# Side-chain changes in a minibinder against Cmr5

The target is Cmr5, a protein associated with type III-B CRISPR systems, here from Bacillota. Its binding site is mostly helical, with a nonpolar surface accompanied by exposed backbone and positively charged loop residues.

Target sequence: MKQVCEKENNKTKTEYRALVRSLPSMIQTNGFAAVIAFLYAKRLKNTPHQKVYQTIFDWLKQQGILNSSDKEFIEAVTKQNRDGYKRMTWETMSLLDWLKRFAEGMIEVEPIKRQEAE

Starting binder, 82 residues: SKMERLNRLIADIRSKAYNKPSIPSAKSAVQKAKDFLKENGLDKQYAKFIEFLEEIAGALESPEEAKVLMLFIAIELKMRLQ

This is the structural model for those sequences.
């Protein structure tokens, strides 16, 4: 996940960590698809949202839950039945747990004060 | 029946997302989901979900973003209520 945390942008790293920490509860409350729409709506103005959006899409393709030939996340999601939707949700929750721990490791090597997430 | 009305709502939202995506159409889809939930006694249970959809709809800046929200509303209605 090297591309989601950049050594040279501590504000982005802090915002990324805050985002990945908040997403599991958002998914539990609002649903997986609604949270993907949230990430999509914010992606052009917010690098962490775009990175997480793309990371989830790529992961679900890698796990075989989405077709590797799918080019657009929303279209790939709309093709899924109930079992596929549950698998997307479960795999995404597992991924977010890993990303949270990864982002914490990346930020902890910085010697300066933590910045607030947006 | 309740299920037939849900299926028609989902189909209508999907049709408009592909044919007439716009910020007003996305806001209308949120309102229709809210109305359906209220008519079926589910509005308290899903209050946070509707608030989240309203927040996303208020942040839309393009028809493409509106299309995405509308398609995901249809998916969430299907997954939660079917």

All structures and effects on binding described here are computed predictions rather than measurements.

The binder lays its third and fourth helices against target residues from Met26 to Lys45 and from Ile74 to Tyr85. Each trial makes a change to the baseline, the best design so far, and is compared with it.

## Trial 1: Leu53Tyr

Leu53Tyr, as modeled, appears to impair binding severely. Leu53, in the binder's third helix, only grazes target Ala34, and with tyrosine the binder cannot be placed reliably. The larger ring may not fit here, so leucine stays.

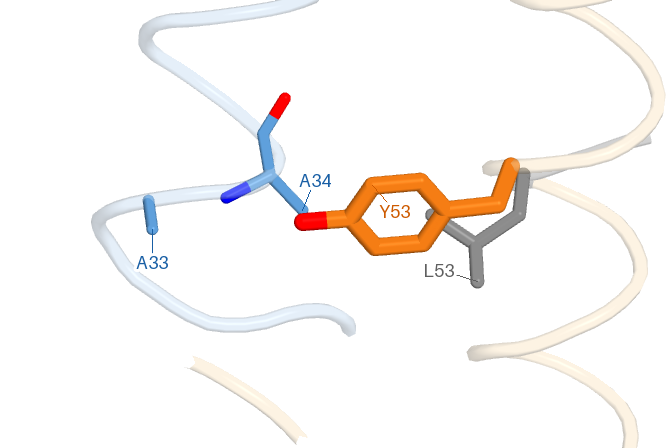
Leu53Tyr near target Ala33 and Ala34, with the old side chain gray, the new one orange and target residues blue. Here and below, any dashes link polar atoms that lie close in one sampled model; some don't hold up in repeat predictions, and the text doesn't count them.

## Trial 2: Arg80Thr

Arg80Thr is predicted to leave the binder holding the target less tightly. Arg80, in the fourth helix, hydrogen bonds to the backbone of target Thr29 and Asn30. Threonine, probably too short to reach, makes no lasting contact, and binder Glu76 also loses its bond to the backbone of target Ala34. The change is dropped.

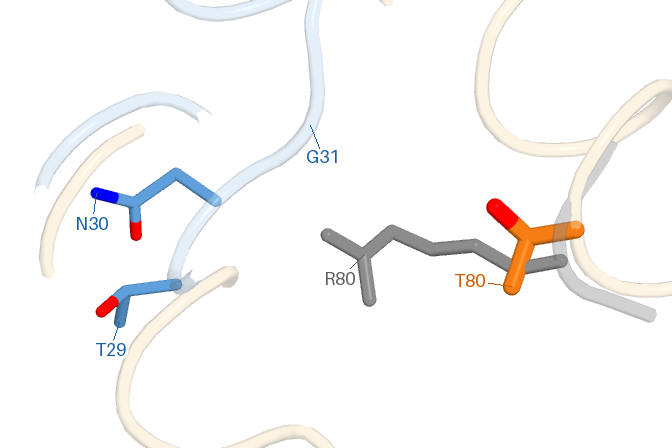
Arg80Thr beside target Thr29, Asn30 and Gly31.

## Trial 3: Ile75Gly

Following Ile75Gly, computed affinity falls far below the baseline. Ile75, in the fourth helix, rests against target Ala33, Val77, Thr78 and Tyr85, while the variant yields no convincing complex. Glycine removes that packing surface and may also loosen the helix, so it is rejected.

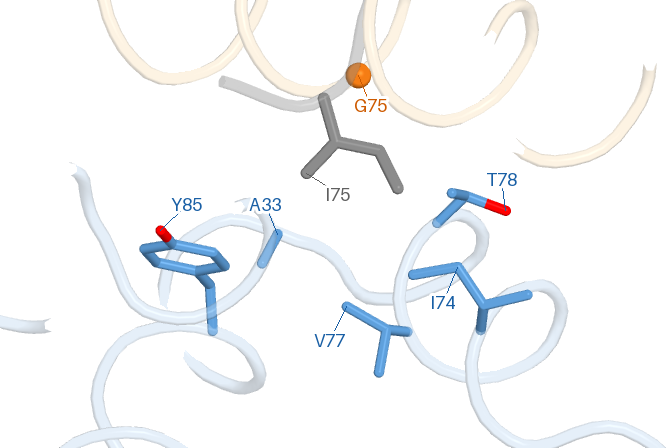
Ile75Gly among target Ala33, Val77, Thr78 and Tyr85.

## Trial 4: Ile75Thr

Ile75Thr makes the design bind about the same in the prediction. Threonine keeps contact with target Ala33 and Tyr85 but gives up Val77 and Thr78. Set beside glycine, this suggests that a small branched side chain supplies enough packing. The baseline retains isoleucine.

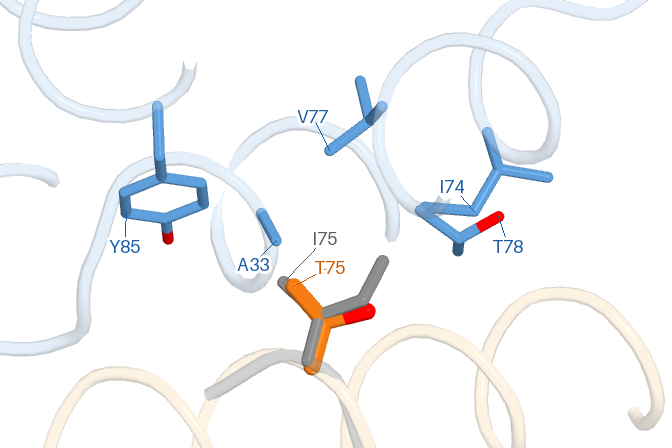
Ile75Thr among target Ala33, Val77, Thr78 and Tyr85.

## Trial 5: Phe52Ile

The change modeled here is Phe52Ile, and it appears to weaken binding. From the third helix, Phe52 covers target Met26, Asn30, Ala34, Val35 and Phe38. Isoleucine loses Ala34 and Val35, probably underfilling the patch. Binder Phe49 also trades packing against target Asn30 for a backbone hydrogen bond, and binder Glu64 comes near the like-charged target Glu72. Phenylalanine stays.

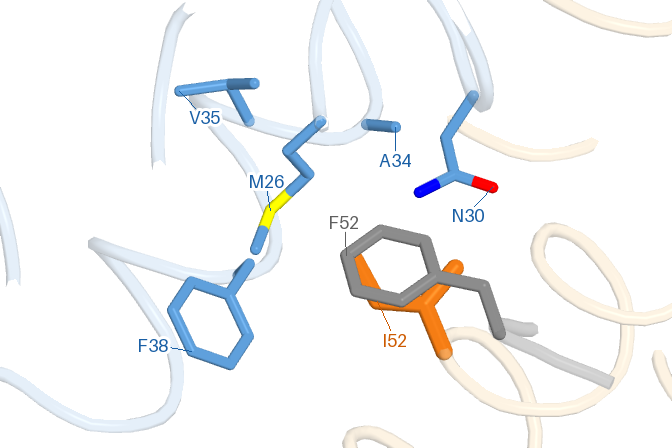
Phe52Ile against target Met26, Asn30, Ala34, Val35 and Phe38.

## Trial 6: Ile56Trp

Ile56Trp is expected to leave the binder much less tightly bound. Ile56, a helical turn beyond Phe52, leans on target Phe38. With tryptophan no dependable binding position emerges, perhaps because its bulky rings hold the helices apart. The baseline is unchanged.

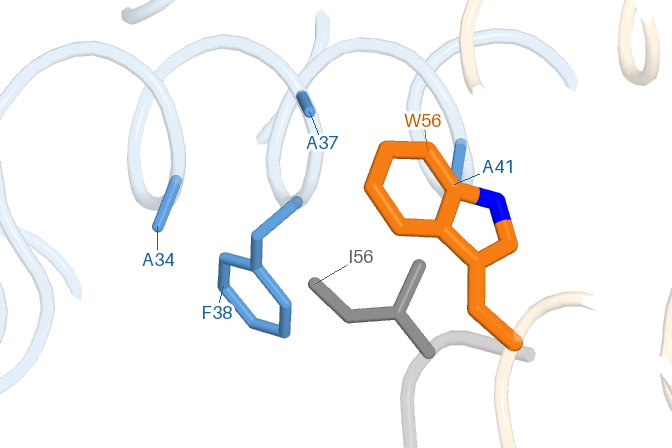
Ile56Trp near target Ala34, Ala37, Phe38 and Ala41.

## Trial 7: Arg80Ser

After Arg80Ser, predicted affinity decreases sharply. The binder's placement becomes uncertain, and serine, like threonine, presumably cannot reach the backbone of target Thr29 and Asn30. The contacts do not explain why it fares worse than threonine. Serine is discarded.

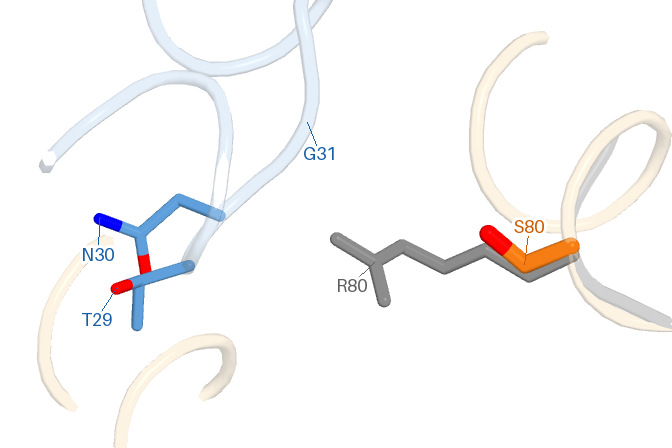
Arg80Ser beside target Thr29, Asn30 and Gly31.

## Trial 8: Val68Leu

Val68Leu makes the modeled design bind far worse. Val68, in the fourth helix, nestles among target Ala37, Tyr40 and Ile74, whereas the leucine variant has no reliable fit. Both residues are nonpolar, so leucine's extra length and different branching are the likely trouble. Valine remains.

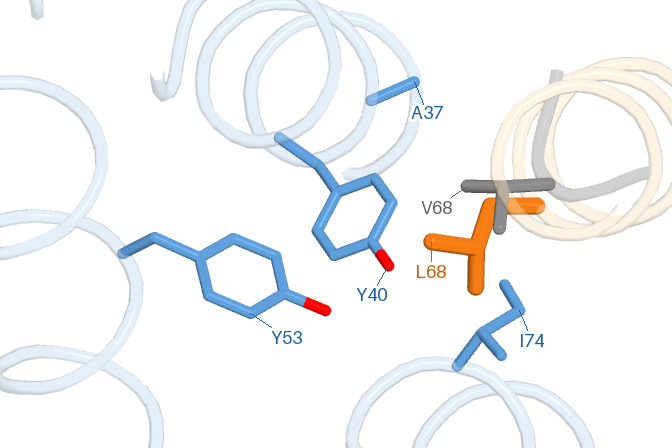
Val68Leu among target Ala37, Tyr40, Tyr53 and Ile74.

## Trial 9: Glu76Val

When Glu76Val is modeled, it appears to damage binding badly. Glu76, in the fourth helix, lies against target Gly31, Ala33 and Ala34, and hydrogen bonds to Tyr85 and the backbone of Phe32, Ala33 and Ala34. That backbone begins a target helix, where free amide groups suit a negative carboxylate. Valine's side chain cannot accept such bonds, which may be why no credible complex results. It is rejected.

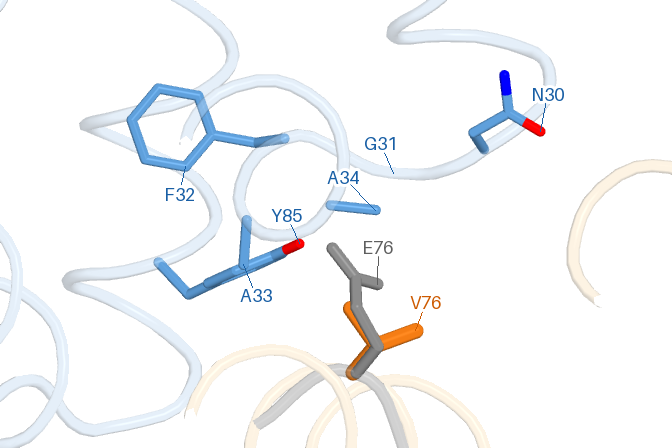
Glu76Val, overlaid on the baseline's pose, with target Gly31, Phe32, Ala33, Ala34 and Tyr85.

## Trial 10: Glu76Lys

By prediction, Glu76Lys leaves the binder attached far less tightly. The variant finds no settled position on the target. Lysine donates hydrogen bonds where glutamate accepts them, and its positive charge is ill suited to the start of a helix. Polarity alone seems insufficient, and glutamate stays.

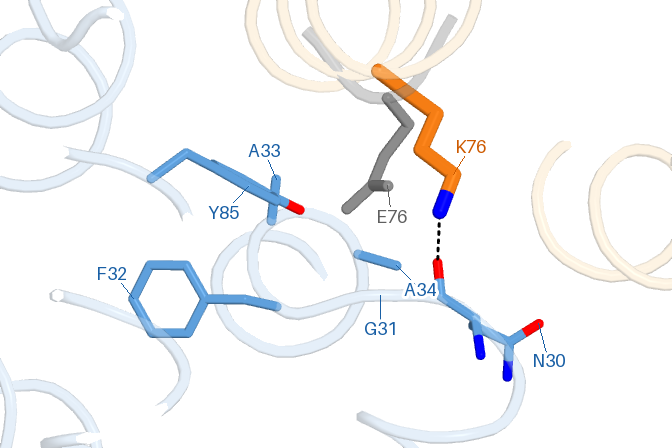
Glu76Lys with target Gly31, Phe32, Ala33, Ala34 and Tyr85.

## Trial 11: Glu65Asp

With Glu65Asp, computed affinity increases greatly over the baseline. Glu65, in the fourth helix, only brushes target Tyr40, Ala41 and Arg43, but aspartate forms a salt bridge with Arg43. The charge is the same, so the shorter, less flexible side chain probably positions it better. Glu65Asp joins the baseline.

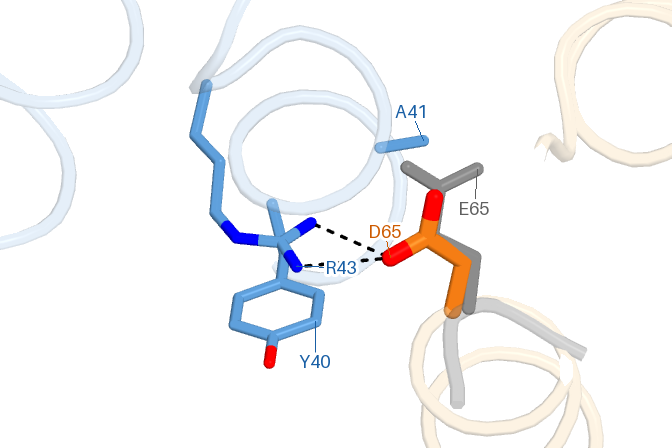
Glu65Asp near target Tyr40, Ala41 and Arg43.

## Trial 12: Phe52Lys

Phe52Lys is predicted to make the design bind much worse. No trustworthy arrangement replaces the ring's packing around target Met26, Val35 and Phe38. Burying a charge against this largely nonpolar patch is likely costly, and the change is dropped.

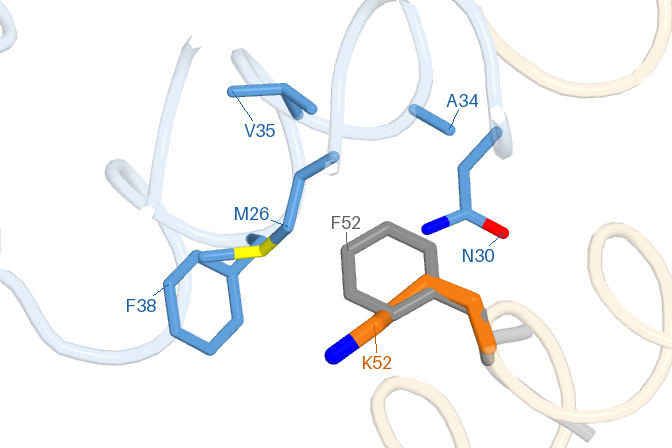
Phe52Lys against target Met26, Asn30, Ala34, Val35 and Phe38.

## Trial 13: Phe52Trp

Modeled next is Phe52Trp, which appears to impair binding heavily. Tryptophan is aromatic too, yet it leaves the complex poorly defined. Together with isoleucine and lysine, it suggests that the patch selects for phenylalanine's size and shape as well as its nonpolar character. The baseline keeps Phe52.

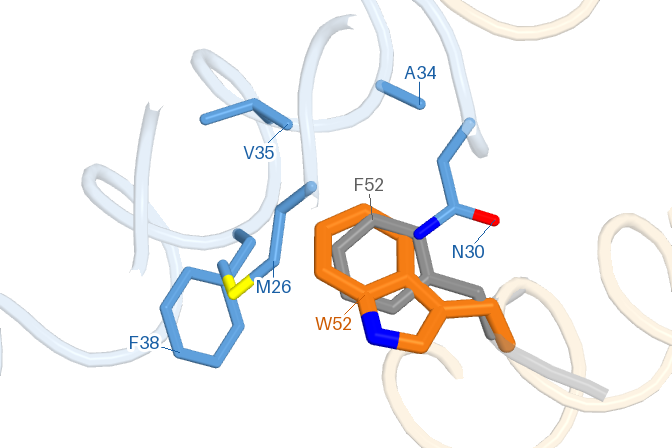
Phe52Trp against target Met26, Asn30, Ala34, Val35 and Phe38.

## Trial 14: Arg80Lys

Arg80Lys is expected to leave the binder gripping the target more tightly. In the baseline, arginine touches target Asn30 and bonds to the backbone of Thr29 and Asn30, while lysine keeps only the Asn30 backbone bond. Unlike threonine and serine, it is long and positive, which plausibly suits the carbonyls at the end of this target helix. Its advantage over arginine is not evident from the contacts. The baseline becomes Glu65Asp + Arg80Lys.

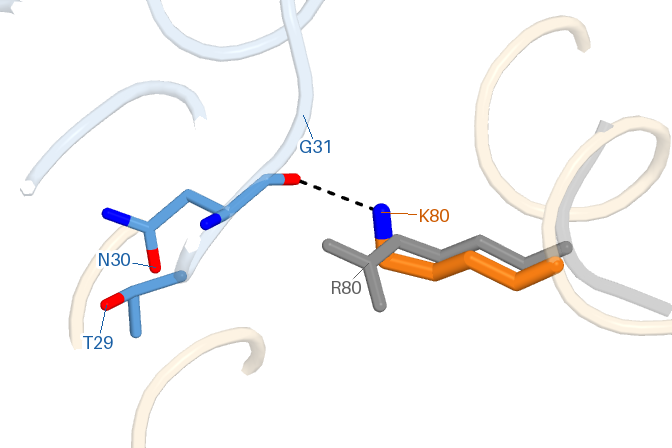
Arg80Lys beside target Thr29, Asn30 and Gly31.

## Trial 15: Ser25Asn

Following Ser25Asn, predicted affinity is roughly maintained. At this position in the binder's second helix, neither polar side chain engages the target consistently, which likely explains the indifference. Serine stays.

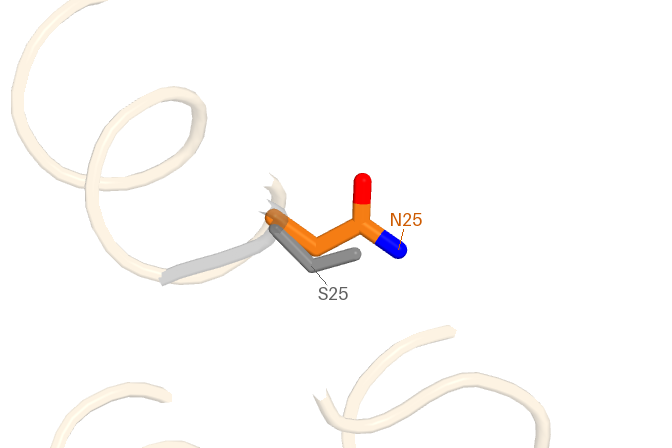
Ser25Asn, with no target residue close enough to draw.

## Trial 16: Glu51Ser

Glu51Ser makes little difference to computed binding. Although it neighbors Phe52 in the binder's third helix, neither glutamate nor serine holds a contact with the target. Adjacent helical residues point in different directions, so their roles can differ widely. The change is not carried forward.

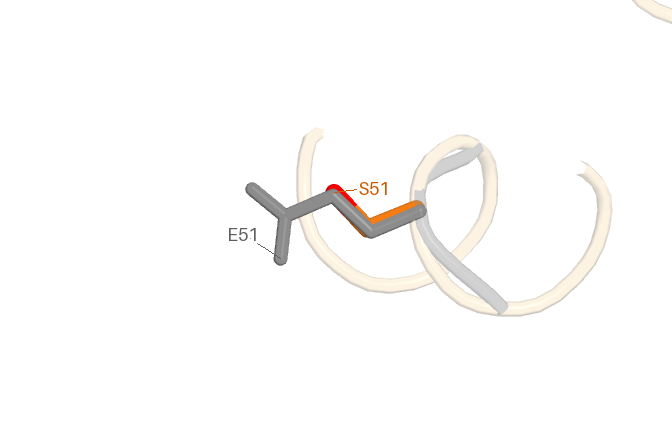
Glu51Ser, with no target residue near enough to show.

## Trial 17: Leu69Arg

In the model, Leu69Arg appears to weaken binding greatly. Leu69, in the fourth helix, lightly touches target Ala37, whereas arginine lies against Ala41 and brings its positive charge near target Arg43, the partner of binder Asp65.

Binder Phe49, Phe52 and Ile56 lose contact with target Asn30, Val35 and Phe38, respectively. Binder Lys67 gains a salt bridge with target Glu75, and binder Leu71 gains packing against target Ile74, but repulsion and the disturbed third helix probably outweigh these gains. Leucine stays.

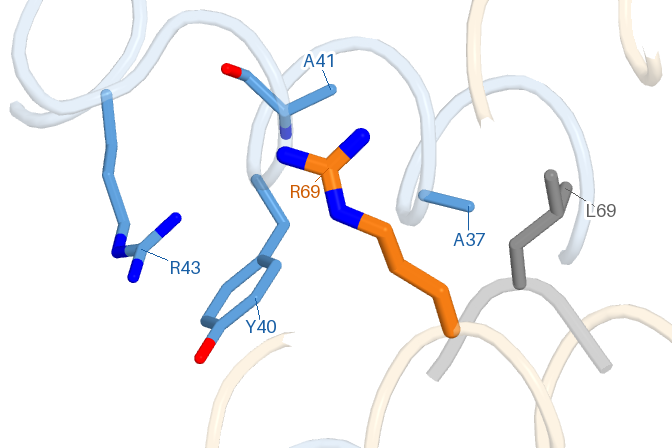
Leu69Arg near target Ala37, Tyr40, Ala41 and Arg43.

## The resulting design

The best design is Glu65Asp + Arg80Lys, predicted to bind far better than the start, with a confidently modeled interface.

Final sequence: SKMERLNRLIADIRSKAYNKPSIPSAKSAVQKAKDFLKENGLDKQYAKFIEFLEEIAGALESPEDAKVLMLFIAIELKMKLQ

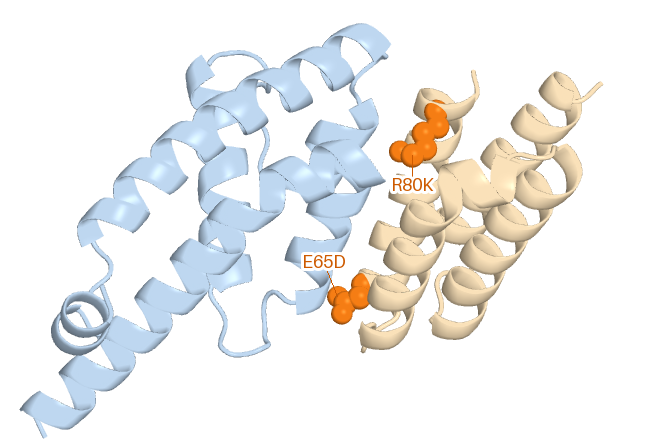
The final complex, with the target pale blue, the binder pale orange, and the Glu65Asp + Arg80Lys side chains as orange spheres.

## What this target wants from a binder

The predictions favor a closely fitted nonpolar core on the binder: phenylalanine at 52, leucine at 53, isoleucine at 56, valine at 68, and isoleucine or threonine at 75. Binder Phe49, Phe72 and Met79 also lie against the target, though no trial tests them.

Around that core, they favor glutamate at 76 to cap the helix beginning at target Phe32, aspartate at 65 to pair with target Arg43, and a long positive side chain at 80, preferably lysine, to reach the backbone of target Asn30.

The modeled results argue against extra bulk at binder positions 52, 53, 56 and 68, isoleucine at 52, glycine at 75, loss of the carboxylate at 76, short side chains at 80, and positive charge at 52, 69 or 76.